Side-chain substitutions in a minibinder against an FMN reductase

The target was the NAD(P)H-dependent FMN reductase from Salinimicrobium.

Target sequence: MNKILAFAGSNSPTSINHQLILNVSQRISEHEVEVLKMSEMEIPMFSIVREKEGAPQVVKELYEKIRNSKSLIISVNENNRMVSAYFKNIIDWLSRIERKFLQDKKILLMSTSPGRHGGAAALEYSKFIFTRFGGVVVESFSLPQFYENFDLEKGTIKNEVFELGVVEVVTSFSQQIKE

Starting minibinder sequence: GYTFREAREATLLWLRFLRNRAQIRYDNTARYSGGGAAALELRMLATKIRTLEAMIEAVEADKSEDDDDN

Predicted structure:
Amino acid sequence: MNKILAFAGSNSPTSINHQLILNVSQRISEHEVEVLKMSEMEIPMFSIVREKEGAPQVVKELYEKIRNSKSLIISVNENNRMVSAYFKNIIDWLSRIERKFLQDKKILLMSTSPGRHGGAAALEYSKFIFTRFGGVVVESFSLPQFYENFDLEKGTIKNEVFELGVVEVVTSFSQQIKE
Amino acid sequence: GYTFREAREATLLWLRFLRNRAQIRYDNTARYSGGGAAALELRMLATKIRTLEAMIEAVEADKSEDDDDN
Repeated sequence: MNKILAFAGSNSPTSINHQLILNVSQRISEHEVEVLKMSEMEIPMFSIVREKEGAPQVVKELYEKIRNSKSLIISVNENNRMVSAYFKNIIDWLSRIERKFLQDKKILLMSTSPGRHGGAAALEYSKFIFTRFGGVVVESFSLPQFYENFDLEKGTIKNEVFELGVVEVVTSFSQQIKE
Repeated sequence: GYTFREAREATLLWLRFLRNRAQIRYDNTARYSGGGAAALELRMLATKIRTLEAMIEAVEADKSEDDDDN
């Protein structure tokens, strides 16, 4: 039994990436999954001055949750072909607490968007930057056209191609983190 | 039913999904594994990725022809 920390890289109360986190997390019965609702976390913008005053308590708590988890499920939204400013700010804070804050963490990396590309650029950037901070992205999944392919009322994927893909990815991820 | 344009889009999505998973496995094998088994797996994965990329390019070329103004 391994502890998985799951969250969307968005502070929106209506985050579609959070909905994908909920769907994927419920598929995993053989491990403990803790889902964070990032919209409940207010994190000040990183600055050298604020760092000298000490990292915010909410960031320290997030770091400890990451450190105490063997693996992560992270879904990132895309703004301007990059991760959101909110998520970048979290990365900036965490990297000052510990340069390799993702060391040896196995990561299922996801993205979703209303558009046809499903956040692909943010996902590629996230794969690069998570590796830089010591993480290992072992599977990824992108859900394009979220409103066409996801049933918000049921919390389920509607498209059979994407359903088969997410089943493959989640099964593989669950197997790989047993080590 | 499924239009030609819709079937092509679904095909591209699936091919890209397979290619991206193979790339993740390639990158992790190259970074974290060694020895003769890893070398063989890297060659097999490189071939798989190249084949998938060629298939994606072929399907995209058909889409371009369908989108012509004629």

Every structure and every statement about binding below came from computation, not from measurement.

Round 1 tested Tyr32Phe in the binder's first helix, and the substitution was predicted to be neutral. Either ring rested against the target's Val136, which suggested that the tyrosine hydroxyl added little. Elsewhere, binder Arg21 gained a salt bridge to target Glu168, and binder Arg31 a hydrogen bond to the backbone of target Gly135. The starting design remained the running best.

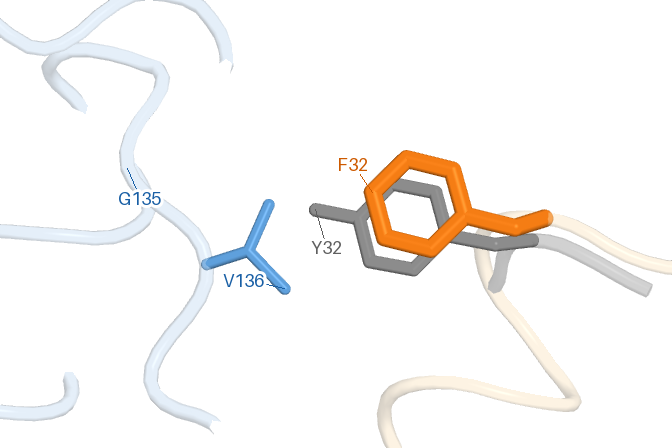
Tyr32Phe is shown near Gly135 and Val136, with the old side chain in gray, the new one in orange and the target's residues in blue. Here and below, any dashes link polar atoms that lie close in one sampled model; the text counts only contacts that most of the models share.

In round 2, Phe17Tyr was expected to reduce affinity sharply. Phe17, also in the first helix, had lain against Gly165 and Val169 of a target helix, where glycine's lack of a side chain lets a ring come close. The variant could not be placed reliably on the target. One possible cause was a hydroxyl held rigidly where it had no room or partner.

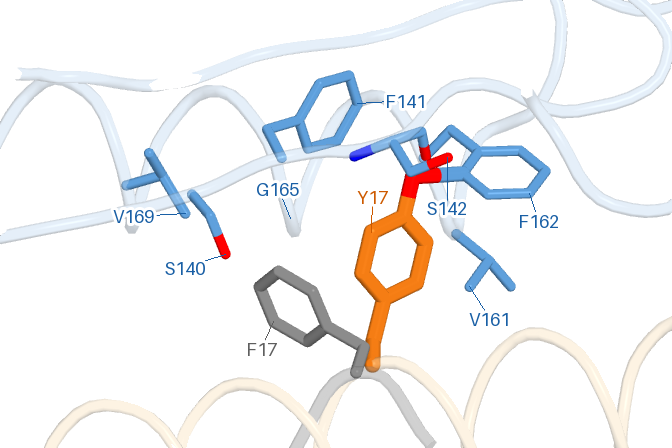
Phe17Tyr is shown with target residues including Phe141, Gly165 and Val169.

Phe17Thr, in round 3, was predicted to be strongly deleterious. No dependable binding geometry emerged. Threonine is short and branches next to the backbone, so it probably could not reach across target Gly165 and Val169 as the ring had.

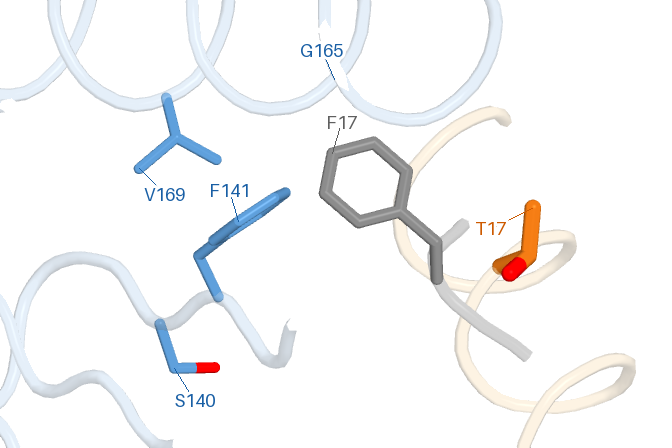
Phe17Thr appears beside target Ser140, Phe141, Gly165 and Val169.

Round 4 introduced Phe17Leu, which made the design far less likely to bind, by the model. Leucine preserved the nonpolar character of the side chain that had covered target Gly165 and Val169, yet the binder's placement became uncertain. Hydrophobicity alone was apparently insufficient, and the forked shape may have fitted poorly. Phe17 was kept.

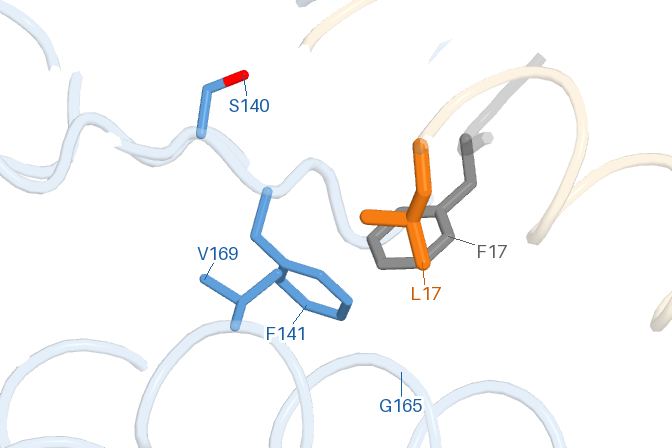
Phe17Leu is drawn with target Ser140, Phe141, Gly165 and Val169.

For Ile24Arg in round 5, the predicted effect was large and negative. Further along the first helix, Ile24 had nestled against target Val138, Glu139 and Ser140, where a loop runs into a strand. Although arginine might in principle pair with Glu139, the variant gave no convincing complex, suggesting that compact nonpolar packing suited this spot better than a long, charged chain.

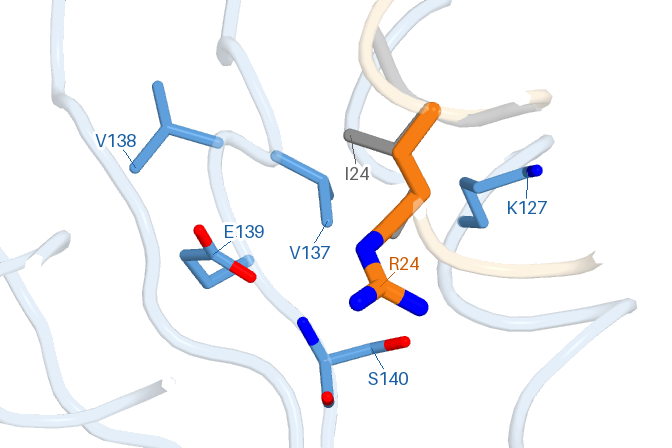
Ile24Arg is overlaid on the earlier design's pose, near target Val138, Glu139 and Ser140.

Round 6 brought Ala10Leu, which was predicted to be beneficial. Ala10, early in the first helix, had made no consistent contact with the target, whereas leucine reached Val161 on the target helix. The longer side chain plausibly buried more nonpolar surface. This variant became the running best.

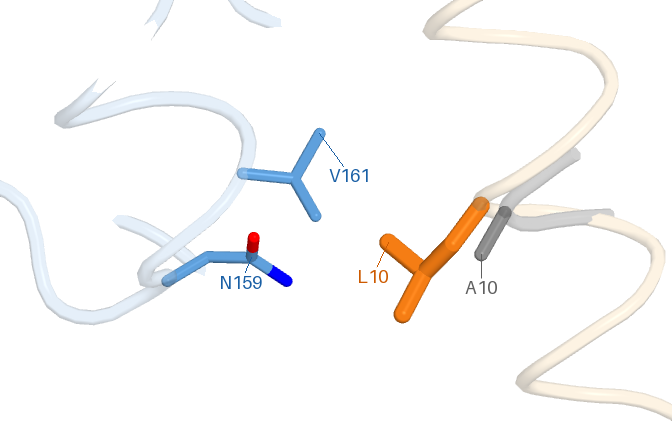
Ala10Leu is shown beside target Asn159 and Val161.

On that background, Asn28Arg in round 7 was predicted to destabilize the complex severely. Asn28, late in the first helix, had formed a hydrogen bond to the backbone of Val137 in a target loop. With arginine, the binder had no well-defined position. Backbone hydrogen bonds demand a particular distance and angle, which the much longer side chain probably could not meet.

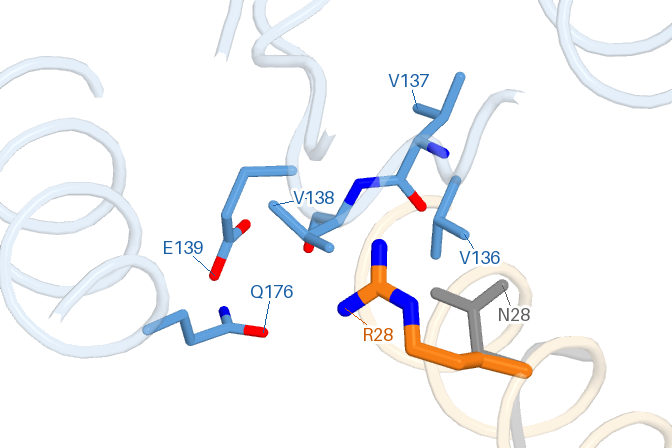
Asn28Arg is superimposed on the earlier design's pose, near target Val136, Val137 and Val138.

Phe17Met followed in round 8 and was expected to reduce affinity. Methionine kept the contact with target Gly165 but lost the one with Val169. Its flexible, unbranched chain seemed able to enter the site while replacing only part of the ring's packing. The running best was unchanged.

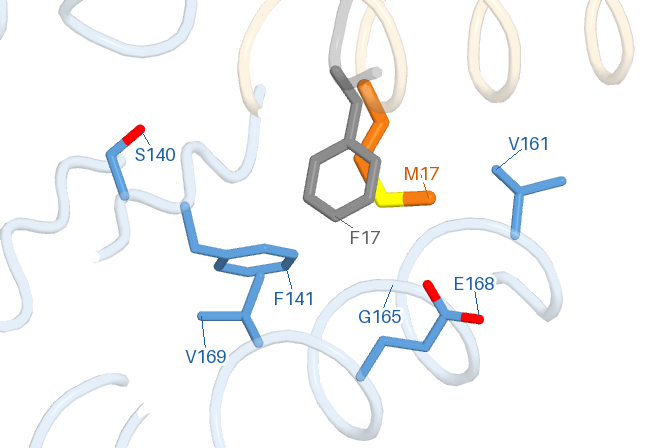
Phe17Met appears among target residues including Val161, Gly165 and Val169.

With Asn28Leu in round 9, the model judged binding much less likely, and no trustworthy arrangement of the two chains was found. Leucine resembles asparagine in size and branching, but its side chain cannot form a hydrogen bond to the backbone of target Val137. This pointed to the polar amide as the useful feature of binder Asn28.

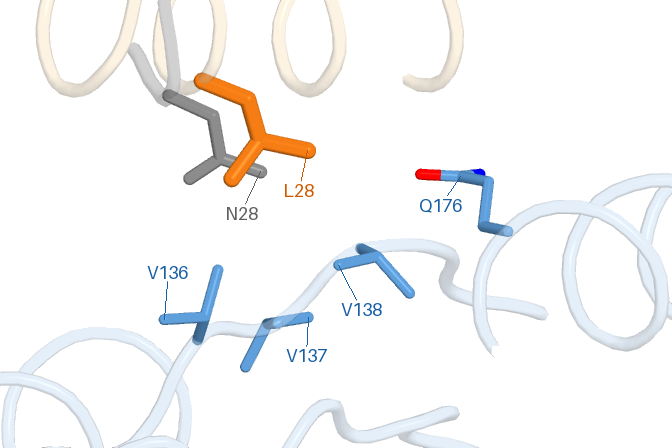
Asn28Leu is drawn with target Val136, Val137, Val138 and Gln176.

Round 10 tested Asp27Ala, and the predicted effect was strongly negative. Asp27, in the first helix, had formed a salt bridge with Lys127 on another target helix. Alanine removed the carboxylate, and the complex could no longer be modelled with confidence. The charge pair probably helped to anchor this end of the binder helix.

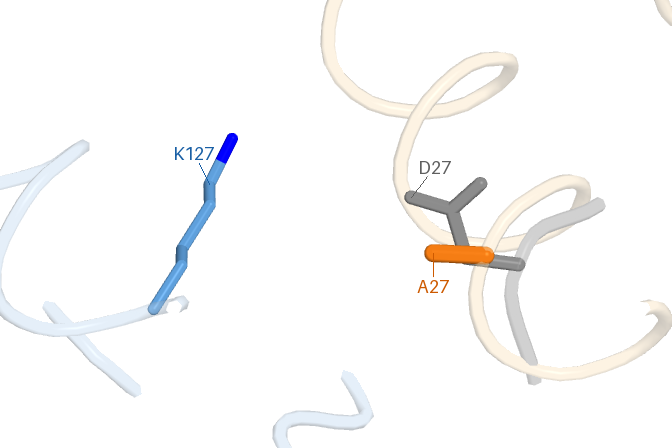
Asp27Ala is shown with target Lys127.

Tyr32Ala, in round 11, was predicted to be deleterious. Alanine lost the ring's contact with target Val136 and made no steady replacement, although binder Arg21 newly touched target Val169. Together with the neutral phenylalanine variant, this implied that the bulk of the ring mattered more than its hydroxyl. Tyr32 stayed.

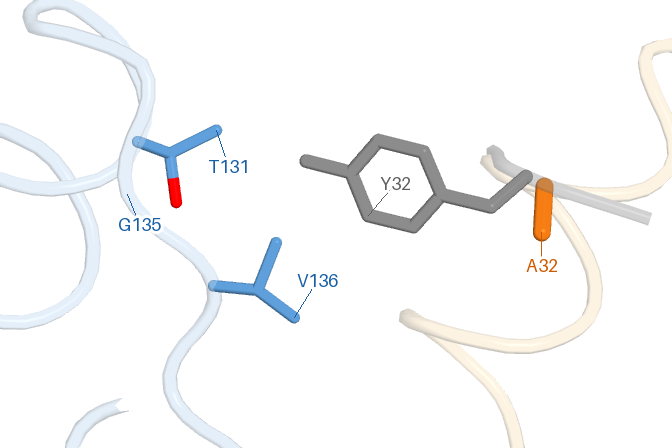
Tyr32Ala appears near target Thr131, Gly135 and Val136.

In round 12, Phe17Gln was expected to leave affinity about the same. In place of the ring's contacts with Gly165 and Val169, glutamine engaged the target strand, forming a hydrogen bond to the Ser140 backbone and lying against Phe141. Binder Arg21 gained contact with target Val169, while binder Leu10 lost target Val161. The new interactions may have offset the lost packing, so an aromatic ring was not the only workable choice. The substitution was not carried forward.

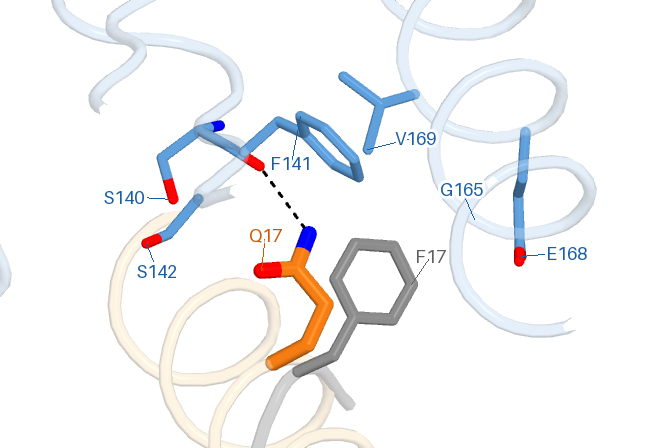
Phe17Gln is shown with target residues including Ser140, Phe141, Gly165 and Val169.

Round 13 examined Asn28Lys, for which a large loss of affinity was predicted. The binding geometry was left unresolved. Lysine can donate hydrogen bonds, but its charged group sits at the end of a long, mobile chain, and it presumably could not reproduce the short amide's link to the backbone of target Val137.

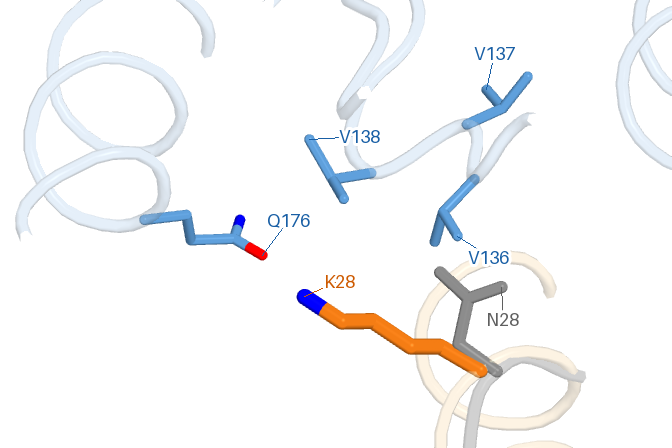
Asn28Lys is overlaid on the earlier design's pose, beside target Val136, Val137, Val138 and Gln176.

Asp62Leu, in round 14, was predicted to stabilize the complex. Position 62 lay in a binder loop, and neither aspartate nor leucine made steady contact with the target, so the contacts did not explain the gain. The design carrying Ala10Leu + Asp62Leu became the running best.

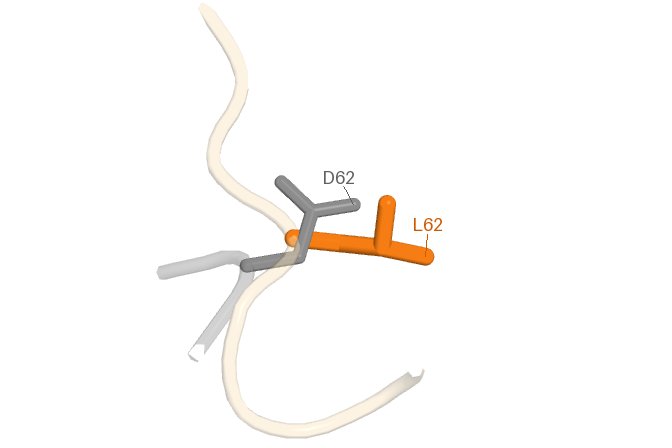
Asp62Leu is shown with no target residue near enough to be drawn.

Round 15 added Leu13Trp, which was expected to enhance affinity greatly. Leu13, in the first helix, had touched only target Phe162. Tryptophan kept that contact, extended to Phe141, Pro144 and Val161, and formed a hydrogen bond to the backbone of Ser142. Its broad indole ring offers both a nonpolar face and an NH donor, which probably suited this site between the target's helix and strand. Binder Leu10 also gained contact with target Phe162, and binder Ile24 with target Val137, while binder Trp14 lost target Val161. The substitution joined the running best.

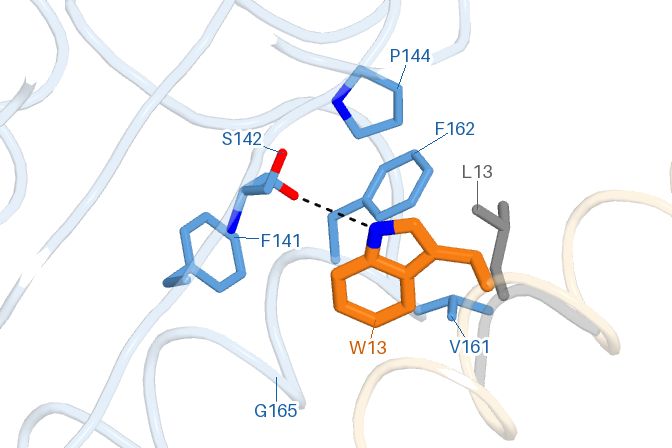
Leu13Trp is drawn among target Phe141, Ser142, Pro144, Val161, Phe162 and Gly165.

Phe17Val, in round 16, was predicted to be highly deleterious. Valine lost target Gly165 and only grazed Val169. Its binder neighbors changed partners as well, with Trp13 exchanging target Phe141 for Gly165, and Trp14 exchanging target Leu164 for Glu168. Like threonine, valine seemed too short to fill the site, and it was not retained.

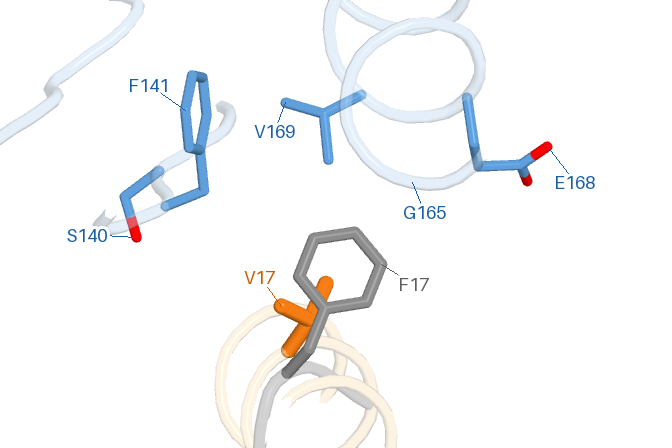
Phe17Val appears with target Ser140, Phe141, Gly165, Glu168 and Val169.

In round 17, Arg21Glu left the design far less likely to bind, by the model. In the running best, Arg21 projected from the first helix to form salt bridges with target Glu139 and Glu168 and to lean on Val169. The variant had no reliable bound position, most likely because reversing the charge replaced attraction to those glutamates with repulsion.

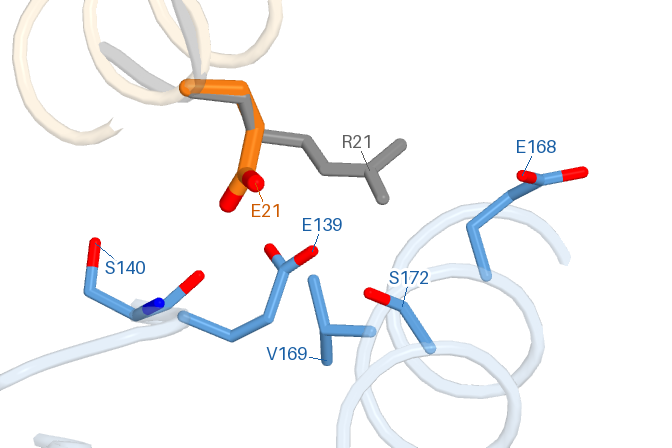
Arg21Glu is superimposed on the earlier design's pose, near target Glu139, Glu168 and Val169.

The best design overall carried Ala10Leu + Leu13Trp + Asp62Leu. It was predicted to be far more likely to bind than the starting design, and its interface was modelled with confidence.

Final sequence: GYTFREARELTLWWLRFLRNRAQIRYDNTARYSGGGAAALELRMLATKIRTLEAMIEAVEALKSEDDDDN

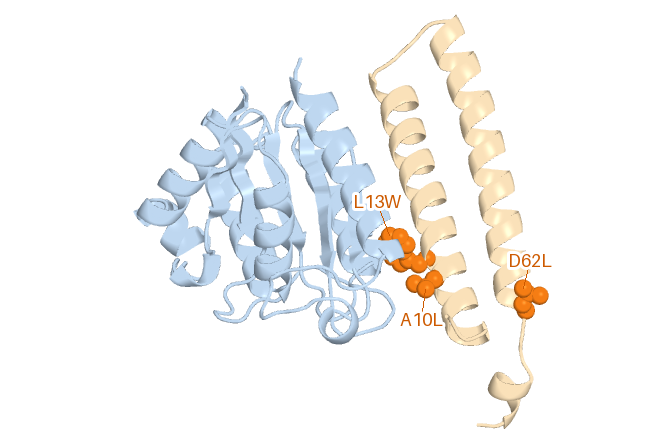
The whole final complex is shown with the target in pale blue, the binder in pale orange and the side chains that differ from the start as orange spheres.

For this target, the predictions favored an interface carried by one binder helix. At one end they preferred large hydrophobic side chains, with Leu10 against target Val161 and Phe162, and especially Trp13, which combined broad packing with a hydrogen bond to the target's Ser142 backbone. In the middle they favored Phe17 over target Gly165 and Val169, with glutamine a comparable alternative when tested alongside Leu13. They also favored a positive Arg21 facing target Glu139 and Glu168, and a nonpolar Ile24 against the stretch around target Val138. At the other end they called for an acidic Asp27 opposite target Lys127, the short amide of Asn28 at the backbone of target Val137, and an aromatic ring at position 32 on target Val136. Leu62 was preferred for reasons the contacts did not reveal.

The predictions disfavored tyrosine, threonine, leucine and valine at binder position 17, and methionine less severely. They also argued against reversing the charge at 21, placing arginine at 24, trimming 27 or 32 to alanine, and replacing Asn28 with a nonpolar or long basic side chain.